# A minibinder meets a CZB domain

Our site centred on a lysine, its long side chain offering both a greasy stem and a charged tip beside a hydrophobic patch. It belonged to the target, a CZB domain-containing protein from Maritimibacter.

Target sequence: MSAIILAGQINAALDAHAKWKQRLNTAIERGHCDSSPSDIACDDKCAFGKWLHGDAMPQTVRDGVPYQVTKRLHAEFHKTAGQVATLVEAGDRVGARHVLTTEYAERSDKLSRALNKWRSELMMPA

The starting minibinder, 66 residues long: NSSKKRRQQISIIKKDALLQILVKRFARLVKKGSKKSKKLAKRTLRHIKRYLKNMAVFVDIEKGLQ

The predicted pose of the binder on its target:
Amino acid sequence: MSAIILAGQINAALDAHAKWKQRLNTAIERGHCDSSPSDIACDDKCAFGKWLHGDAMPQTVRDGVPYQVTKRLHAEFHKTAGQVATLVEAGDRVGARHVLTTEYAERSDKLSRALNKWRSELMMPA
Amino acid sequence: NSSKKRRQQISIIKKDALLQILVKRFARLVKKGSKKSKKLAKRTLRHIKRYLKNMAVFVDIEKGLQ
Repeated sequence: MSAIILAGQINAALDAHAKWKQRLNTAIERGHCDSSPSDIACDDKCAFGKWLHGDAMPQTVRDGVPYQVTKRLHAEFHKTAGQVATLVEAGDRVGARHVLTTEYAERSDKLSRALNKWRSELMMPA
Repeated sequence: NSSKKRRQQISIIKKDALLQILVKRFARLVKKGSKKSKKLAKRTLRHIKRYLKNMAVFVDIEKGLQ
């Protein structure tokens, strides 16, 4: 898998995951999620998650620290998004907003920084 | 605290499969000892150093040290 293909997937992941905050804000405002909290918490149902867990990922990439850290941060991101969704469906709007602005925001920032760093490493000259 | 974080970074880094491959390549090139092999060894060492720096950044991001 070439560095260009890896970088393209990272760009798509950054774009897709940047929209999650607005998606969760909308769910809080409506008091209803468009997907179940357990589906939202899953890190293998989104396009990036399917790619990360997919058979096309080379072993040398799978064994590397950039991949391992990103995979864990992506899972943590979805876990906190699922926690927000759980609170929305329970009618706890205040709790949902608290998680969104604290634990979710922290995981979202870490994931974004890891994705940006991984893309930057892939684009560095040899 | 800084010392503990550095030891954690070293432990995670030592387990990295690509790093192990690069270190073995470096050792083989040094053992050969030719002028050409020594030049390739220096290039491999630069790659190892760059890779270690990048890995430390990922560990810091995950642990919240940035």

Every structure and outcome here reflects how a prediction model saw the interface, and none was measured in a lab.

At the start, the binder's third helix laid F58 on the patch formed by target P66, V69, A114 and W118, alongside that lysine, K117. Around it lay the target's charged R72, K110, R113 and E121. Each mutant was built on the running best, and its mutations were kept only if it came out ahead.

## The contact face of the third helix

The first mutant, N54D, was a poorer predicted binder. Binder N54 had hydrogen-bonded to target K117 and rested against E121, whereas the mutant could not be placed with confidence. A negative charge so near E121 may have been unwelcome.

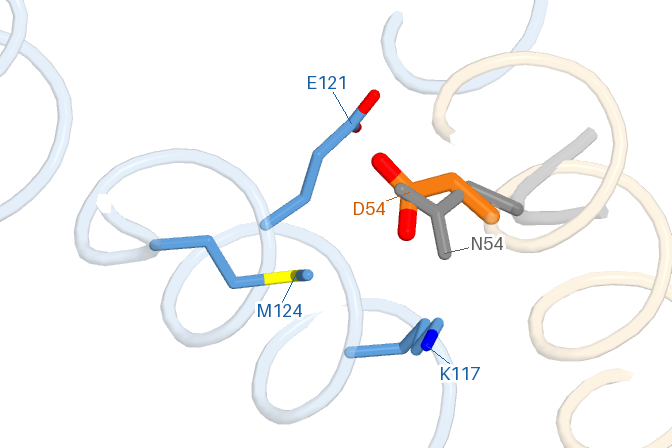
N54D laid onto the earlier pose, with the old side chain gray, the new one orange, and target K117, E121 and M124 blue. Each close-up shows one of several predicted models, with close polar atoms joined by dashes; only those that persist from model to model count as bonds in the text.

With E62W, computed binding went down. Binder E62 had touched target V69, formed a salt bridge with R72 and made a backbone hydrogen bond to K110. No reliable pose emerged, plausibly because tryptophan added bulk while giving up the charge pair.

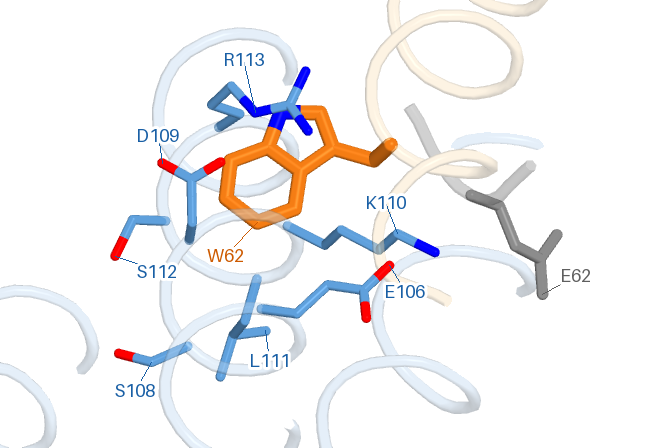
E62W laid onto the earlier pose, near target D109, K110 and R113.

Together, L45K, M55F and F58Y came out behind in the prediction. Binder L45 had made no steady contact, M55 had leaned on target V65, and F58 had covered the patch. Burying a tyrosine hydroxyl could have been costly, but the pose was uncertain and the three effects could not be separated.

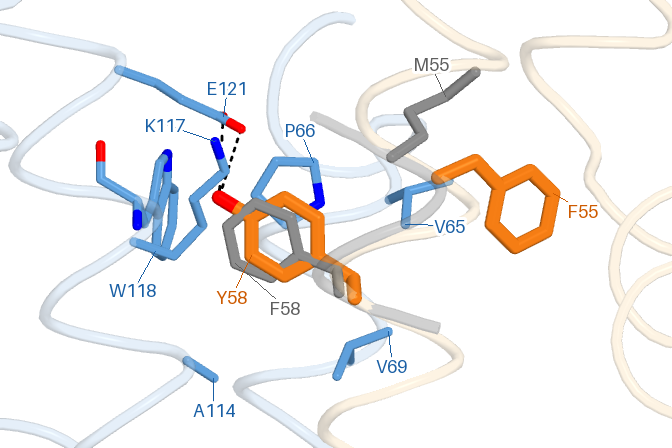
F58Y and M55F beside target V65, P66, V69 and W118.

V57E gave a better predicted binder. Binder V57 had simply rested on target K117; glutamate kept that contact and added a salt bridge, apparently using both the lysine's stem and its tip. Binder F58 also reached target V65. This mutant became the running best.

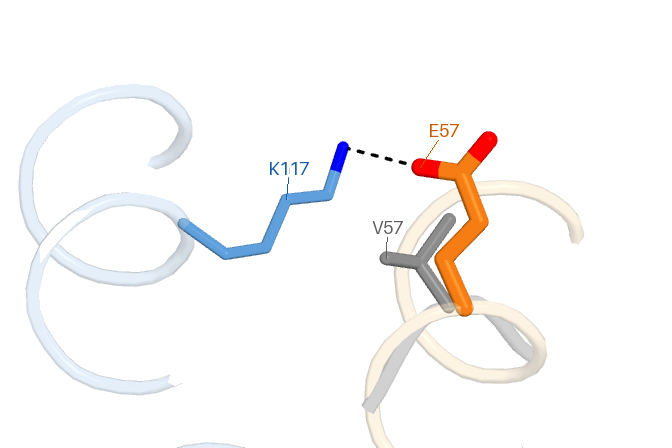
V57E beside target K117.

## The hydrophobic patch and its neighbours

Predicted affinity was far lower for N54Y with F58A. Binder N54 had hydrogen-bonded to target K117, and F58 had spanned the patch from V65 to W118. The mutant found no dependable placement. Alanine probably left much of that surface uncovered, though the tyrosine may have contributed.

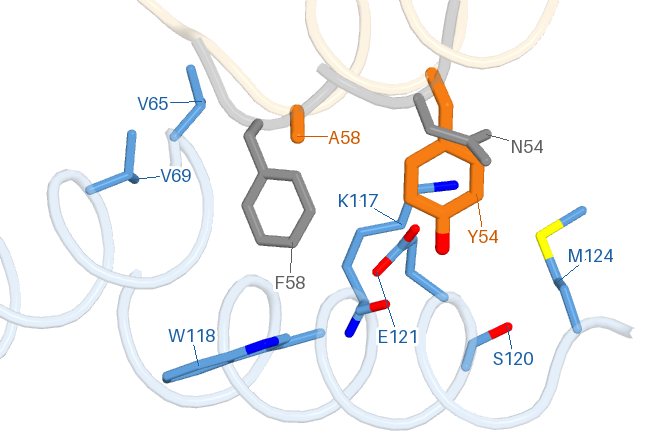
N54Y and F58A laid onto the earlier pose, among target V69, K117, W118 and E121.

R50I with F58D was expected to hurt badly. Binder R50 had lain against target M124, near the end of that chain. No trustworthy pose remained, and the likelier culprit was aspartate, since a charge is expensive to strip of water on a greasy surface.

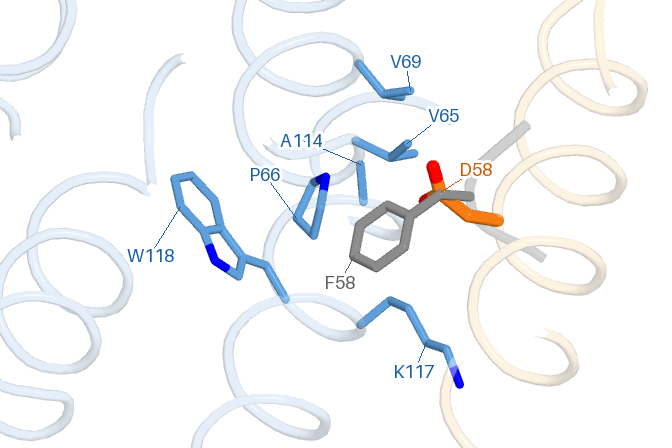
F58D laid onto the earlier pose, facing target P66, V69, A114 and W118.

For E57Y with F58S, computed binding fell steeply. The pair removed both the acid that paired with target K117 and the ring that covered the patch. Either loss might explain why the binder's position became uncertain.

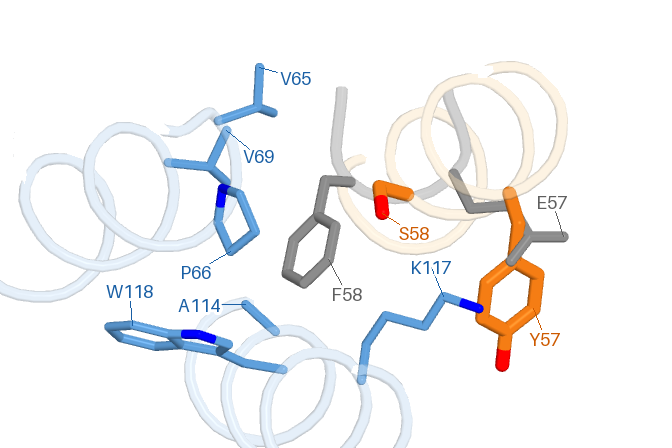
F58S and E57Y laid onto the earlier pose, near target V69, K117 and W118.

The mutant carrying N54W and I61E was a poorer predicted binder. It adopted a different pose, with binder W54 on the very target residues that F58 had covered. Binder I61 had rested on target K110 and R113, but E61 held no steady contact despite its complementary charge. The patch may have drawn in the large tryptophan at the expense of the original arrangement.

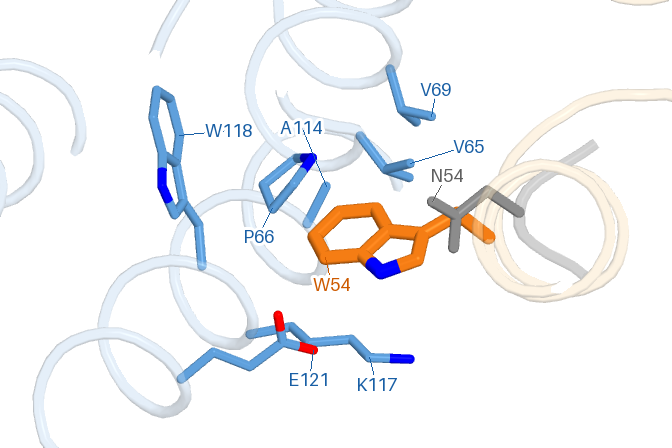
N54W with the old binder laid onto the new pose, among target V65, P66, V69, K117 and W118.

Combining M55F, E57F and F58L put the design far behind in the prediction. Binder M55 had touched target V65 and P66, E57 had paired with K117, and F58 had filled the patch. The acid was gone and the hydrophobic face reshaped, but without a credible pose no single mutation could be blamed.

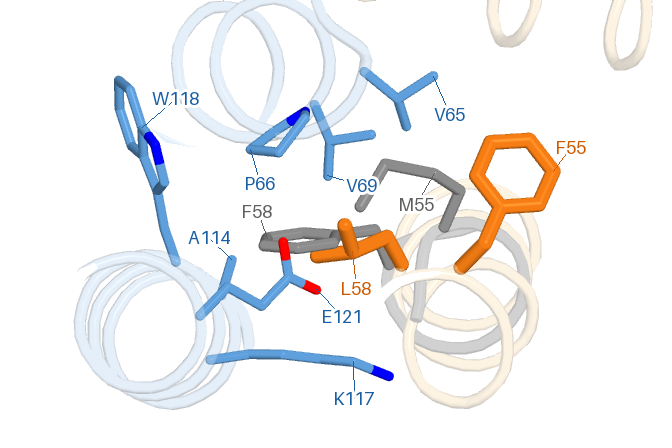
F58L and M55F near target V65, P66, V69 and W118.

E57D, F58I and I61M lowered predicted affinity sharply. Each kept its chemical class, yet the contacts with target K117, the patch, and K110 and R113 gave way to an unresolved pose. Shape presumably mattered: aspartate has less reach than glutamate, isoleucine branches close to the backbone, and methionine is more flexible than isoleucine.

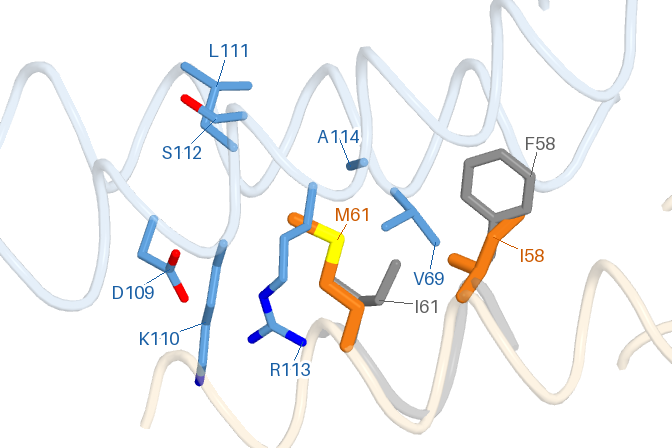
F58I and I61M laid onto the earlier pose, near target V69, K110, R113 and A114.

## The rim, from target D63 to E121

A17N with N54D was expected to hurt. In the binder's second helix, A17 had touched target T60 and D63 and shared a backbone hydrogen bond with D63; asparagine kept only the packing against D63. Binder D54 traded its hydrogen bond to target K117 for a salt bridge but sat close to E121. That fitted the repulsion suspected for N54D alone: a new charge has to suit all its neighbours.

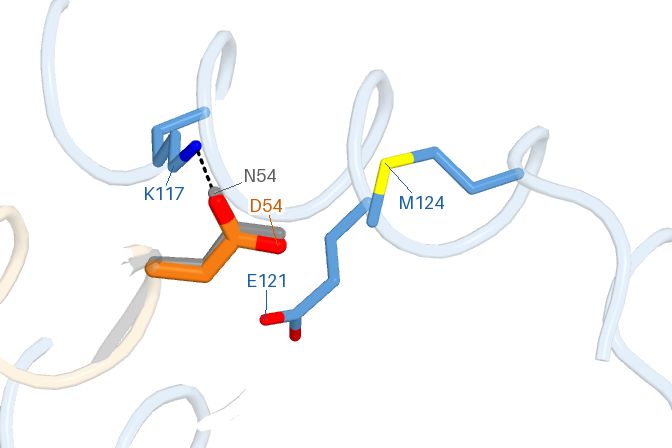
N54D beside target K117, E121 and M124.

On its own, M55F sent computed binding down. Phenylalanine kept methionine's contact with target V65 but lost P66. Elsewhere, binder D16 lost its packing and hydrogen bond with target V65, binder A17 stopped packing against target D63, and binder E62 came near the like-charged target E76. The rigid ring seemed to have disturbed the fit well beyond its own position.

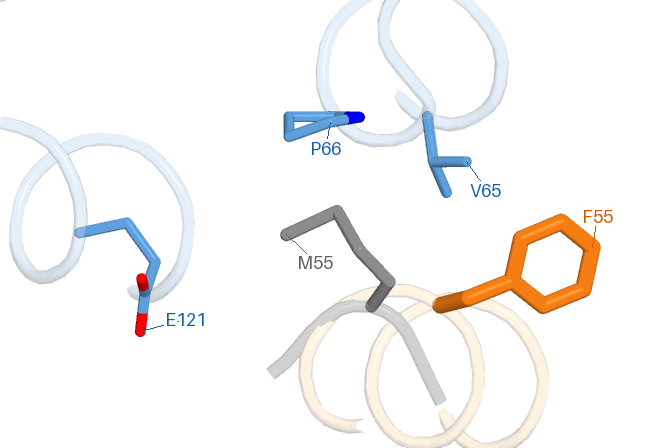
M55F near target V65, P66 and E121.

The mutant with Y51R, M55A and L65D came out far ahead in the prediction. Binder Y51 had leaned on target E121, whereas R51 only grazed G64, V65 and P66. The small A55 still touched target V65. In the binder's tail, where L65 had no steady partner, D65 formed a salt bridge with target R113.

Binder K15 also gained a backbone hydrogen bond to target Q68, while binder R50 and F58 let go of target M124 and V65, respectively. The new charge pair and the reduced bulk at position 55 were both plausible benefits, though neither was tested alone. All three mutations entered the running best.

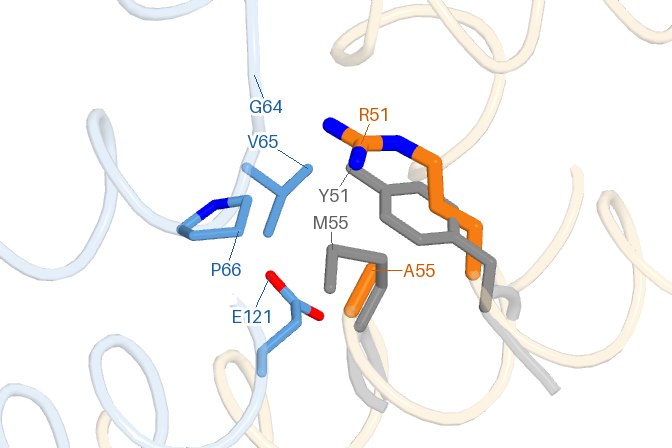
M55A and Y51R beside target G64, V65, P66 and E121.

## Around target P66

With I12L and F58L, predicted affinity was higher. Position 12, in the binder's first helix, only brushed target V65 before and after. Binder L58 held on to target P66, V69, A114 and K117 but no longer reached W118. Binder R50 regained target M124 and R51 settled against P66, while binder K15 lost its hydrogen bond to target Q68, and N54 those to K117 and E121.

These mixed changes did not clearly explain the gain. F58L had earlier been part of a much poorer predicted binder, so its neighbours probably mattered. Both mutations were carried forward.

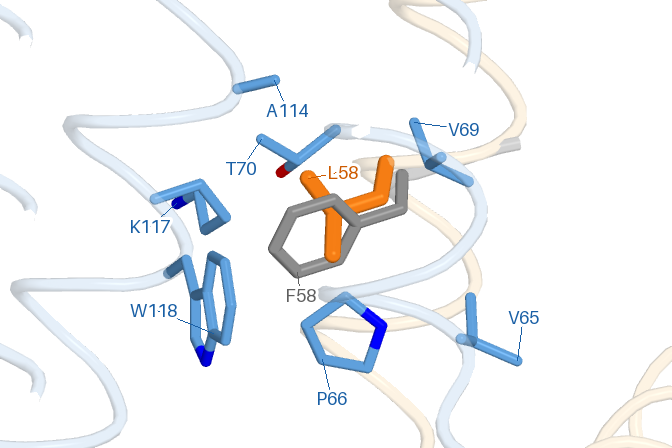
F58L among target P66, V69, A114, K117 and W118.

R51L made a poorer predicted binder. In the running best, binder R51 lay against target P66 and formed a salt bridge with E121. Leucine merely touched E121, and binder D16 lost its packing against target V65. Arginine's length and charge appeared to suit this boundary between nonpolar and acidic surface.

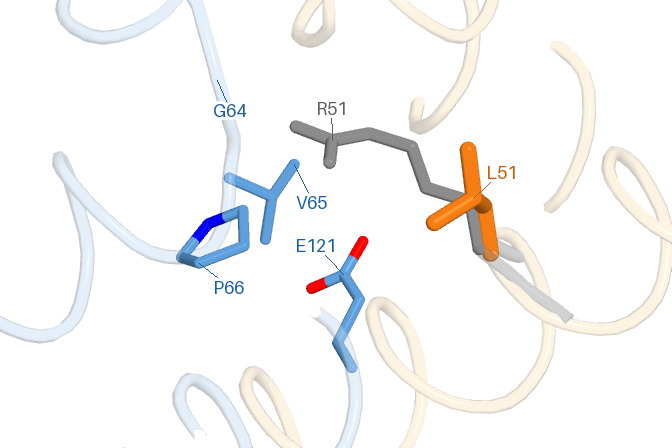
R51L near target V65, P66 and E121.

For K15N with L58E, computed binding went down by a wide margin. K15, in the binder's first helix, had only skimmed target D63 and V65, while L58 had occupied the patch. The mutant had no convincing pose. As with F58D, a charge on the hydrophobic patch was the likelier cause.

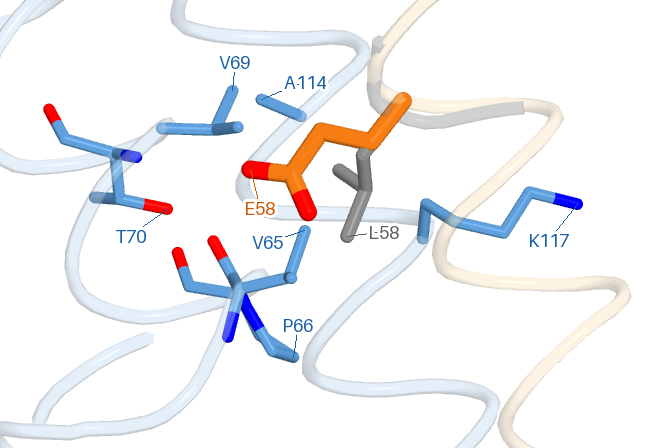
L58E laid onto the earlier pose, facing target P66, V69, A114 and K117.

## The whole interface

The best design overall carried I12L, Y51R, M55A, V57E, F58L and L65D. It was a far better predicted binder than the start, and its interface was modelled with confidence.

Its sequence: NSSKKRRQQISLIKKDALLQILVKRFARLVKKGSKKSKKLAKRTLRHIKRRLKNAAELVDIEKGDQ

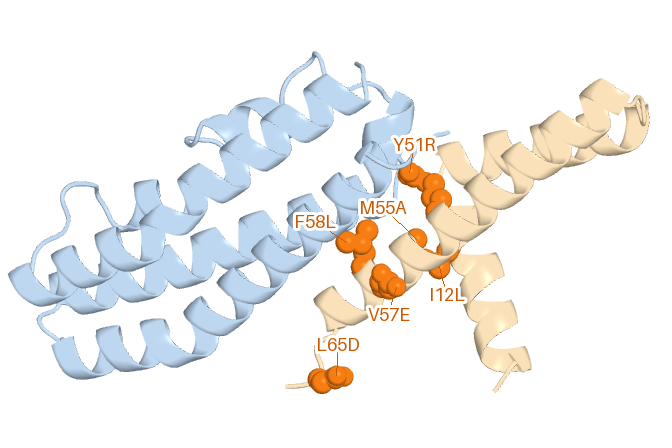
The whole final complex, with the target pale blue, the binder pale orange and the side chains that differ from the start as orange spheres.

So what did this target want? At the centre, the predictions favored a hydrophobic side chain at binder position 58, leucine or phenylalanine, against target P66, V69, A114 and K117. Mutants with a tiny, polar, charged or beta-branched residue there all fell behind, though each carried other mutations too.

Around that centre, they favored matched charges: binder E57 with target K117, R51 with E121, and E62 with R72. Binder D65 arrived in a favored combination, but its bridge to target R113 was not among the final contacts. The favored design also kept binder I61 against target K110 and R113, and binder D16 and A17 hydrogen-bonded to the target backbone at V65 and D63.

Finally, the predictions favored a neutral asparagine at binder position 54 and a modest side chain such as alanine at 55. They argued against an acid at 54, beside target E121, against bulky rings at 54 or 55, and against trading a salt bridge for hydrophobic bulk.